A nanobody against a Demequina RraB domain protein

A tyrosine on one of the target's loops meets the starting nanobody through both backbone and side chain. The target is a regulator of ribonuclease activity B (RraB) domain-containing protein from Demequina, possibly just one domain of it. All structures and binding changes here are computed, not measured.

Target: MGLFSSLTGGRRKRVEPYGLWSDDAEQLERFVERGGAAEVPRDSEFSVSFSKEEAAREAGKALAEQRMRGELVAPSHGVDEWSILIYGRDQPLVPDFLRETVDMVERVAAEHGGEYEGWVAMYTAQEKAEWGVEPLFED

Starting nanobody: QVQLVESGGGLVQPGRSLRLSCAASGYPLSNLNMAWYRQAPGKQRELVASIDTSGSTKYADSVKGRFTISRDNGKNTVYLQMNSLKPEDTAVYYCNVVWYDYWGQGTQVTVSS

The two are predicted to dock like this:
């Protein structure tokens, strides 16, 4: 139940002291509360979405000019939008990294009529072992 | 917004079935390995079932033959079908993107006679 429930279709607000969107700040807090080592570098992915293919492709070009590595993902039945997944390689989950990256990807997405959707982060090897999250997958 | 949303938990009698769902928004699941975990009070979290991007599945010994993990790429959703439920299956069940800090909120399953 949030500030954006009825006004502008879910507009988020930036929160201090880091200037992160409230959703991003909460996600980081939960990670740290679970014992996550935010300062240890890891891979992460950021998602932006577009209603039209042409807009996504133009945004992808703009992101590449900013040296952001990403992947264009076509719509599917469960996801009715074009997405770009932007990779953060070997970066700590610190507010400066998150804010700088989110600001960049959201700005480029908005310039092409898209929206920033959020991020996910991979566990480090130590976290995988300590938290019992190793998969059953073979080799 | 990138979120996992879990549903389908509840209170059921032994021998009954439940189907858990894990839906994502803002991020396509079809390219991700997915898993279900569970945690009973006073016990460590345990991996229940996993499914990779090719559809290959693995199960914990305690649930083999009774539980089935599956995915519906058209709905961006992963399921856990739980048949022949037993009291020892009582736990909070969590959906997870394998190797990522990307979890659902958990859904309670209680099997009680």
């Amino acid at each position: 139940m949030g500030l954006f429930s009825s006004l502008t279709g879910g507009r988020r607000k930036r929160v201090e002291p880091y200037g992160l969107w409230s959703d991003d700040a909460e996600q980081l807090e939960r990670f740290v509360e679970r014992g996550g080592a935010a300062e240890v570098p890891r891979d992460s992915e950021f998602s932006v979405s577009f209603s039209k293919e042409e807009a996504a492709r133009e945004a992808g070009k703009a992101l590449a000019e900013q040296r952001m590595r990403g992947e264009l993902v076509a719509p599917s039945h469960g996801v009715d939008e074009w997405s770009i997944l932007i990779y953060g390689r070997d970066q700590p989950l610190v507010p400066d990294f998150l804010r700088e990256t989110v600001d960049m990807v959201e700005r480029v997405a908005a310039e092409h009529g898209g929206e920033y959707e959020g991020w996910v982060a991979m566990y480090t090897a130590q976290e995988k072992a300590e938290w019992g999250v190793e998969p059953l997958f073979e080799d | 917004q990138v979120q996992l949303v879990e549903s389908g938990g509840g209170l059921v009698q032994p021998g009954r079935s439940l189907r858990l769902s894990c839906a994502a928004s803002g991020y396509p699941l079809s390219n991700l390995n997915m898993a279900w975990y569970r945690q009973a009070p006073g016990k460590q979290r345990e991996l229940v079932a996993s499914i990779d991007t090719s559809g290959s599945t693995k199960y914990a010994d305690s649930v083999k033959g009774r539980f089935t993990i599956s995915r519906d790429n058209g709905k961006n959703t992963v399921y856990l079908q739980m048949n022949s439920l037993k009291p020892e299956d009582t736990a909070v069940y969590y959906c997870n993107v394998v190797w990522y800090d990307y979890w659902g909120q958990g859904t309670q399953v209680t099997v009680s006679s």

Numbering runs sequentially along each chain, without an antibody scheme. Each variant is made from and compared with the template, the best design so far. Swapped residues are the nanobody's, and the residues they touch are the target's.

1. Q: Pro28 grazes target Val73 and Val79, Asn33 touches Phe137, and Tyr102 touches Val120. Asp101, in CDR3, salt-bridges Arg34, rests against Phe31, and hydrogen-bonds to Tyr123 and the Ala121 backbone. Sort Pro28 to Leu, Asn33 to Asp, Asp101 to Ser and Tyr102 to Phe, together, into a bin: stronger, weaker or unchanged. A: A weaker binder, by prediction, with no dependable pose. Losing the salt bridge may contribute, but no swap is isolated.

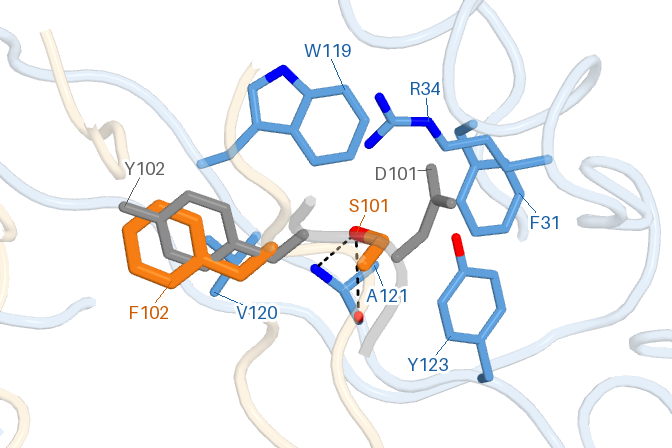
Asp101 to Ser and Tyr102 to Phe near target Phe31, Arg34 and Val120, with old side chains gray, new ones orange and target residues blue. Each close-up shows one of several predicted models, with close polar atoms joined by dashes; the text goes by what most predictions agree on, which may be fewer bonds.

2. Q: Trp99, in CDR3, lies against target Met122, Lys128 and Pro135 and pairs backbones with Tyr123. I'm curious: does Trp99 to Val hold the target more firmly? A: No, far less firmly in the prediction, and its placement is uncertain. Valine is probably too small to cover the surface that the broad ring spans.

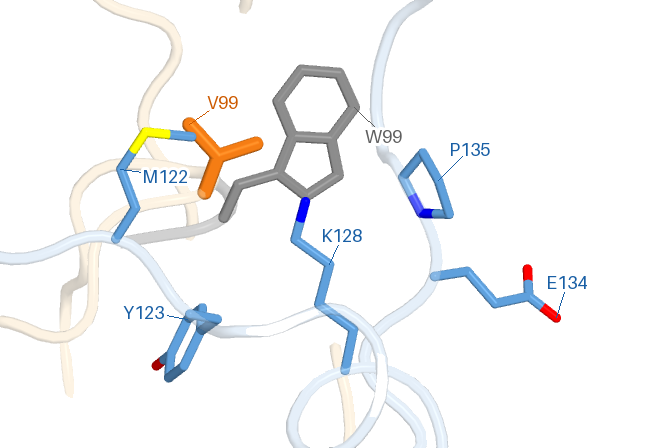
Trp99 to Val near target Met122, Lys128 and Pro135.

3. Q: Tyr100, in CDR3, hydrogen-bonds to target Glu45 and touches Val120, Ala121 and Met122. Before I order Tyr100 to Met, does it hurt binding? A: No, it is predicted to help, and this becomes the template. Methionine keeps the Val120 and Met122 contacts but gives up the hydrogen bond. Its flexible chain may settle well on this nonpolar patch, though the contacts alone don't explain the gain.

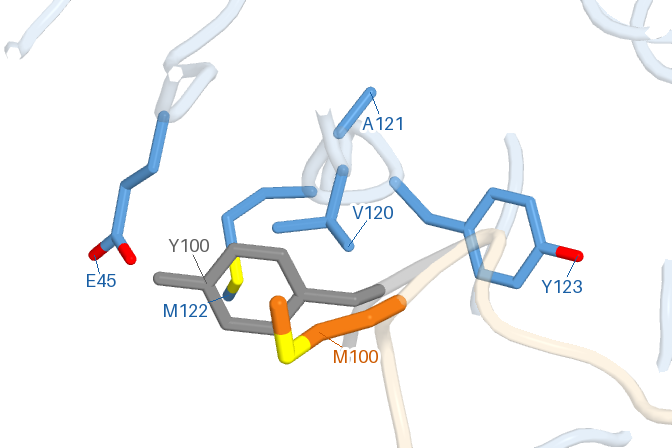
Tyr100 to Met near target Glu45, Val120 and Met122.

4. Q: In CDR1, Gly26 brushes target Ser47, while Tyr27 hydrogen-bonds to Glu45 and touches Leu85. Met100 sits against Val120 and Met122, and Asp101 bridges to Arg34. I need at least the template's binding. Does combining Gly26 to Ile, Tyr27 to Phe, Met100 to Leu and Asp101 to Trp clear that bar? A: No, it is predicted to fall far short, without a reliable pose. The groups that bond to Glu45 and Arg34 vanish together, so blame cannot be assigned.

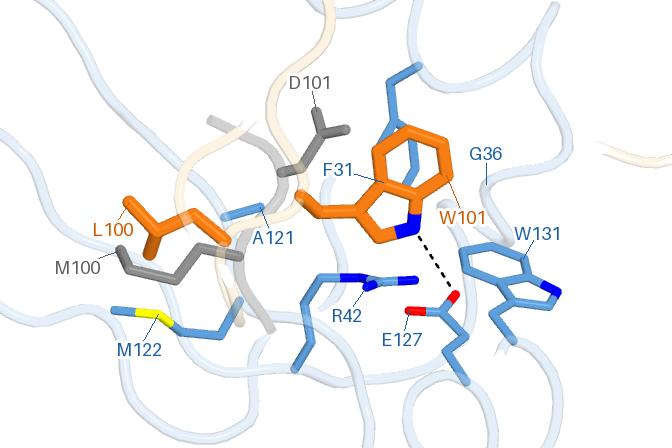
Asp101 to Trp and Met100 to Leu near target Phe31, Ala121 and Met122.

5. Q: Ser50, in CDR2, touches target Leu136. Trp99 meets Tyr123, Lys128 and Val133, Asp101 holds Arg34, and Tyr102 covers Val120. Would Ser50 to Asp, Trp99 to Leu, Asp101 to Ser and Tyr102 to Leu together be a step backward? A: Yes, predicted binding worsens and the pose becomes doubtful. Stripping two rings and a charge from CDR3 could account for it, as could the new charge beside a leucine.

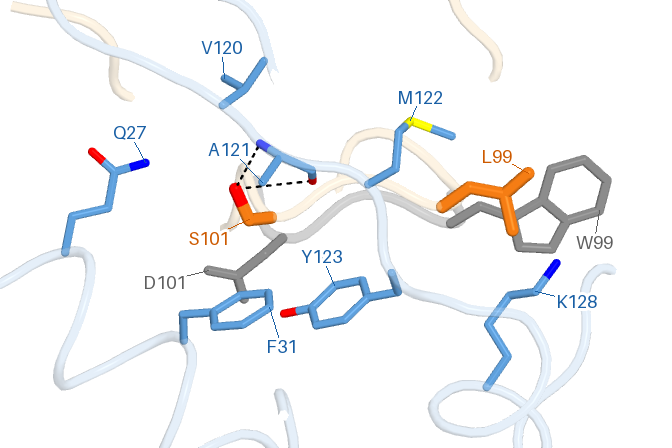
Asp101 to Ser and Trp99 to Leu near target Phe31, Tyr123 and Lys128.

6. Q: Tyr27 contacts target Glu45 and Leu85, Pro28 touches Val79, Lys58 in CDR2 touches Leu136, and Met100 meets Val120 and Met122. Determine whether binding rises after Tyr27 to Ala, Pro28 to Ser, Lys58 to Ala and Met100 to Leu. A: No, computed binding falls steeply, and no clear pose emerges. Several contacting side chains shrink at once, which plausibly costs packing, but their separate effects are unknown.

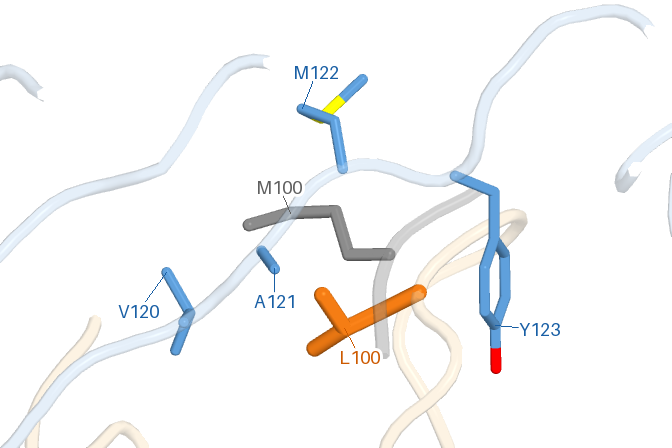
Met100 to Leu, with the variant laid onto the earlier design's pose, near target Val120 and Met122.

7. Q: Tyr102, at the end of CDR3, rests on target Val120. Which bin takes Tyr102 to Arg: stronger, weaker or unchanged? A: A much weaker binder, as modelled, with no trustworthy placement. A charged side chain is probably a poor cover for this nonpolar valine.

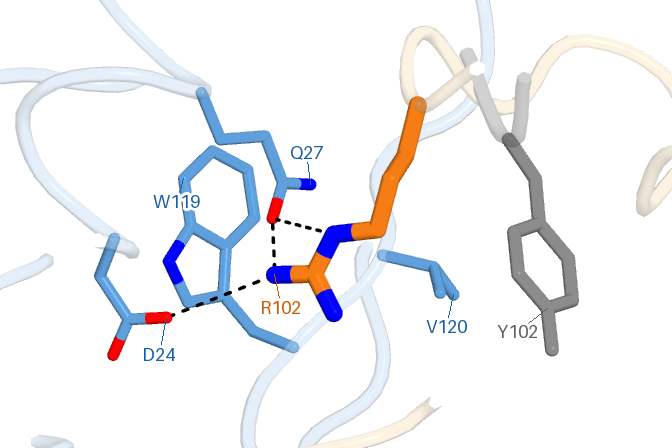
Tyr102 to Arg near target Asp24, Gln27 and Val120.

8. Q: Asp101 pairs with target Arg34 and also meets Phe31, Ala121 and Tyr123. I'd welcome your view: does Asp101 to Glu bind more firmly? A: No, far less firmly by prediction, and the pose is unresolved. The charge survives, so the extra carbon presumably disturbs a geometry on which this template relies.

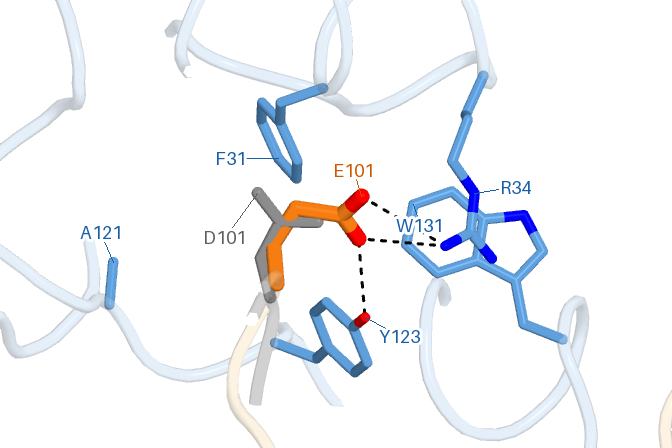
Asp101 to Glu near target Phe31, Arg34 and Tyr123.

9. Q: Besides its polar bonds to target Arg34 and Tyr123, Asp101 lies against the Phe31 ring. Before Asp101 to Ile goes on the order sheet, does it hurt? A: Yes, predicted binding suffers badly, leaving no credible pose. Isoleucine cannot make the side-chain bonds, and apparently offers this template too little in exchange.

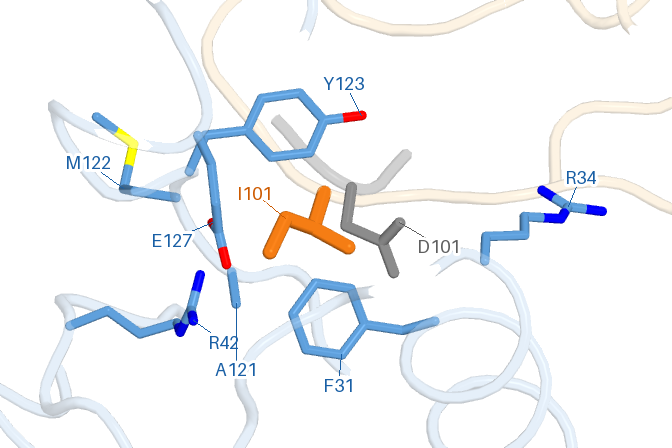
Asp101 to Ile near target Phe31, Arg34 and Tyr123.

10. Q: Gly26 only skims target Ser47. I need something no worse than the template. Does Gly26 to Thr qualify? A: Yes, it roughly matches it in the prediction, and the template stays. Threonine touches target Glu117. Elsewhere, nanobody Gln1 and Tyr37 gain hydrogen bonds to the backbones of target Glu117 and Val133, and Lys58 reaches Phe137. Added contacts evidently need not improve a design.

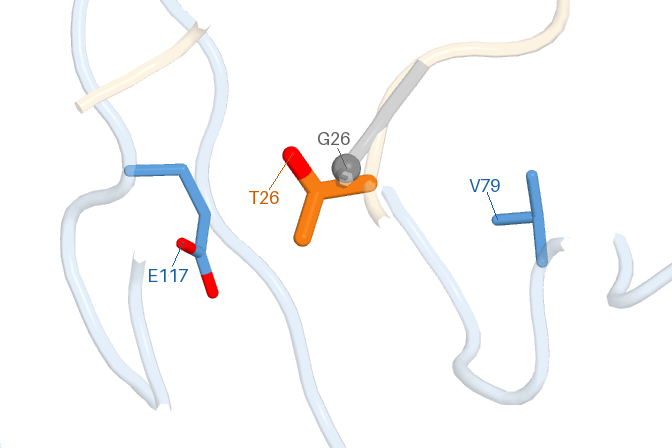
Gly26 to Thr near target Val79 and Glu117.

11. Q: Asp101 sits against two target rings, Phe31 and Tyr123, while bridging to Arg34. Would Asp101 to Phe be a step backward? A: Yes, modelled binding worsens, and the pose is uncertain. A ring might suit those neighbours, but this template seems to need the aspartate's polar bonds.

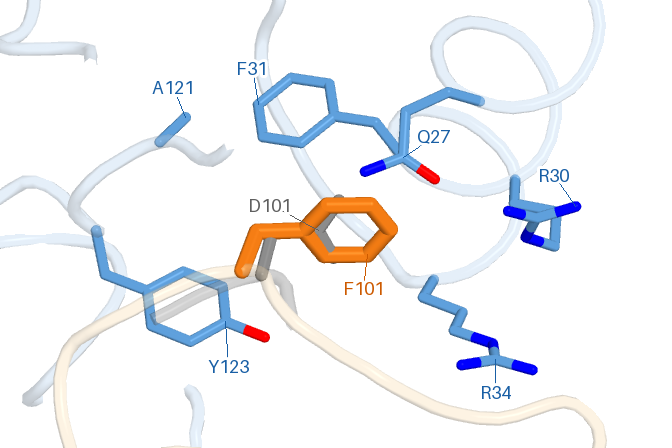
Asp101 to Phe near target Phe31, Arg34 and Tyr123.

12. Q: The short Asp101 side chain bonds to target Arg34 and Tyr123. Determine whether binding rises after Asp101 to Val. A: No, it drops sharply in the prediction, with no settled pose. Valine is similar in size, so compactness alone appears insufficient.

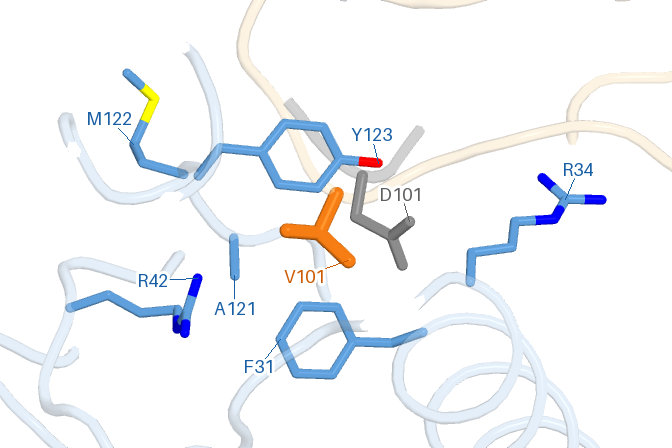
Asp101 to Val near target Phe31, Arg34 and Tyr123.

13. Q: Gly26 lies in faint contact with target Ser47. Sort Gly26 to Ser as stronger, weaker or unchanged. A: Essentially no predicted change, so the template stands. Serine just grazes Ser47, Val79 and Glu117. The position seems to have room for a small polar group but little use for one.

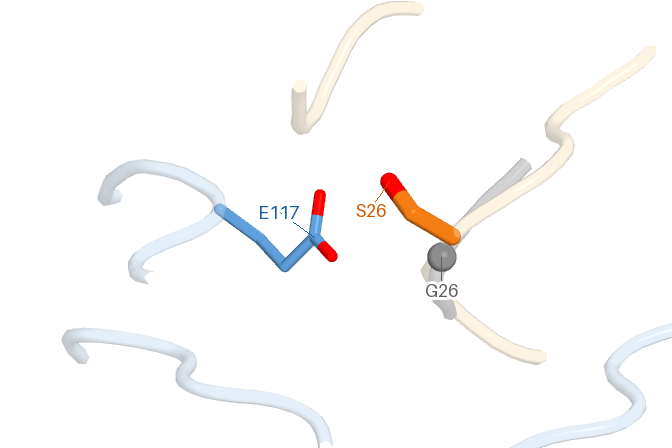
Gly26 to Ser near target Glu117.

14. Q: Leu32, in CDR1, has no consistent contact with the target. I'm curious whether Leu32 to Arg gives a firmer hold. A: Yes, a far firmer one is predicted, and this is the new template. Arginine forms salt bridges with target Glu45 and Glu71, and the pose shifts. Nanobody Tyr27 gains contact with target Val120, Pro28 gains Val73, and Gln1 pairs backbones with Glu117. The long, positive side chain probably anchors CDR1 by engaging both acids at once.

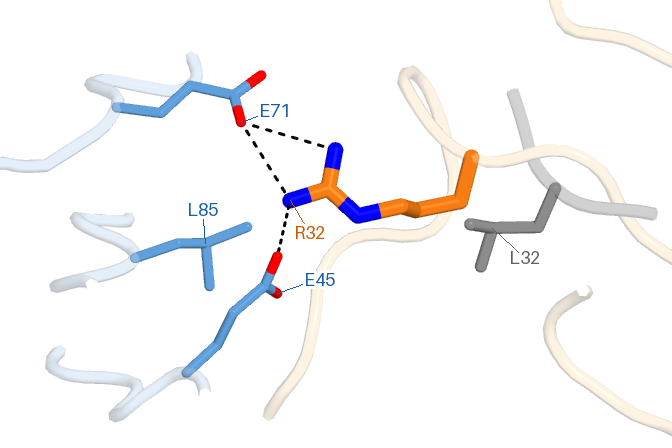
Leu32 to Arg near target Glu45, Glu71 and Leu85.

15. Q: Tyr59, in CDR2, brushes target Phe137. Trp99 meets Tyr123 and Lys128, Met100 touches Met122, and Tyr102 touches Val120. Before I order Tyr59 to Leu, Trp99 to Tyr, Met100 to Tyr and Tyr102 to Met together, do they hurt? A: No, they are predicted to help, and all four enter the template. Tyr99 keeps the tryptophan's contacts and adds Pro135. Tyr100 regains its Glu45 hydrogen bond and covers Val120 and Met122. Met102 stays on Val120, Leu59 makes no lasting contact, and nanobody Gln1 leaves target Asp23. The shifted pose may favor tyrosine at 100, but no single swap can take the credit.

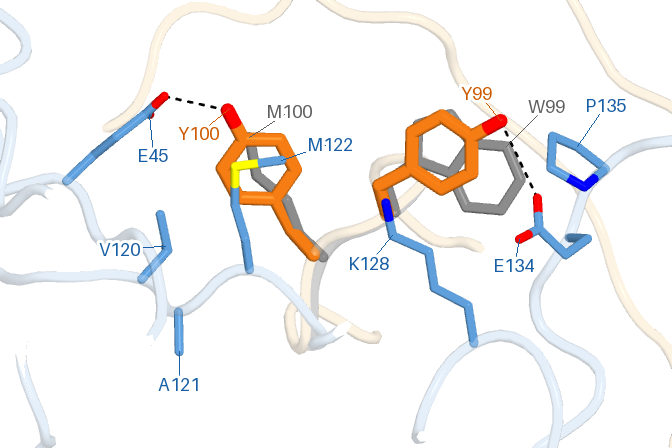
Trp99 to Tyr and Met100 to Tyr near target Glu45, Met122, Lys128 and Pro135.

16. Q: Asp101 still contacts target Phe31, Arg34, Ala121 and Tyr123. I need binding at least as good as the current template's. Does Asp101 to Phe clear that bar? A: Yes, predicted binding about matches it, though the template keeps aspartate. The ring nestles among Phe31, Arg34, Gly35, Gly36, Ala121, Tyr123 and Trp131, and the backbone bond to Ala121 survives. This swap lost ground earlier. Perhaps, with CDR1 now anchored, packing can stand in for the salt bridge.

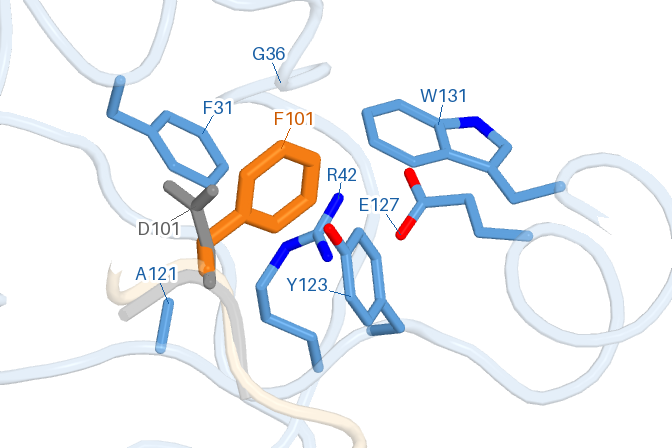
Asp101 to Phe near target Phe31, Ala121, Tyr123 and Trp131.

17. Q: Tyr27 hydrogen-bonds to target Glu45 and leans on Leu85 and Val120. Would Tyr27 to His be a step backward? A: Yes, predicted binding worsens. Histidine retains only Leu85, while nanobody Asn31 and Arg32 lose their bonds to target Glu71. The longer tyrosine probably both reaches Glu45 and braces the loop around it.

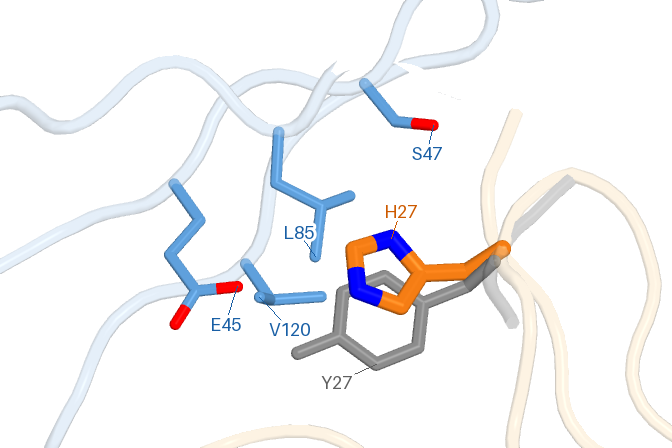
Tyr27 to His near target Glu45, Leu85 and Val120.

The best design is variant 15, predicted to bind far better than the start, with a confidently modelled interface. It carries Leu32 to Arg, Tyr59 to Leu, Trp99 to Tyr and Tyr102 to Met, with position 100 back at tyrosine.

Final nanobody: QVQLVESGGGLVQPGRSLRLSCAASGYPLSNRNMAWYRQAPGKQRELVASIDTSGSTKLADSVKGRFTISRDNGKNTVYLQMNSLKPEDTAVYYCNVVYYDMWGQGTQVTVSS

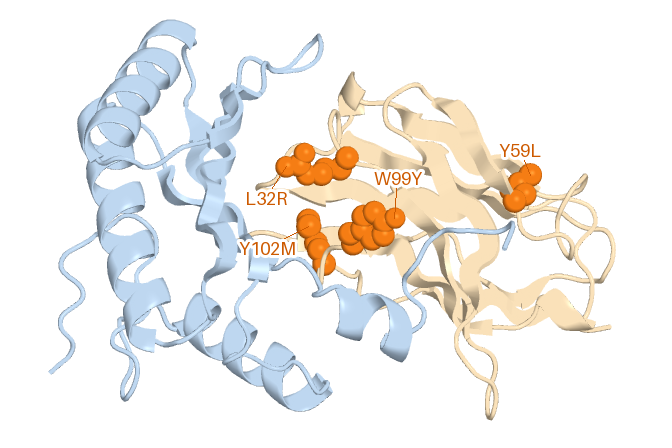
The whole final complex, with the target pale blue, the nanobody pale orange and side chains that differ from the start as orange spheres.

The predictions favor a nanobody that grips this target with both CDR1 and CDR3. CDR1 wants arginine at 32 for target Glu45 and Glu71, supported by tyrosine at 27. CDR3 pairs backbones with target Ala121 and Tyr123. It does best with an aromatic ring at 99 against Lys128 and Pro135, and with tyrosine or methionine at 100 and 102 over the Val120 and Met122 patch. Aspartate is the safest choice at 101, facing target Arg34, and phenylalanine matches it only on the strongest template.

The predictions disfavor valine at 99, arginine at 102, histidine at 27, and glutamate, isoleucine or valine at 101. Small polar swaps at 26 are tolerated but bring no expected gain.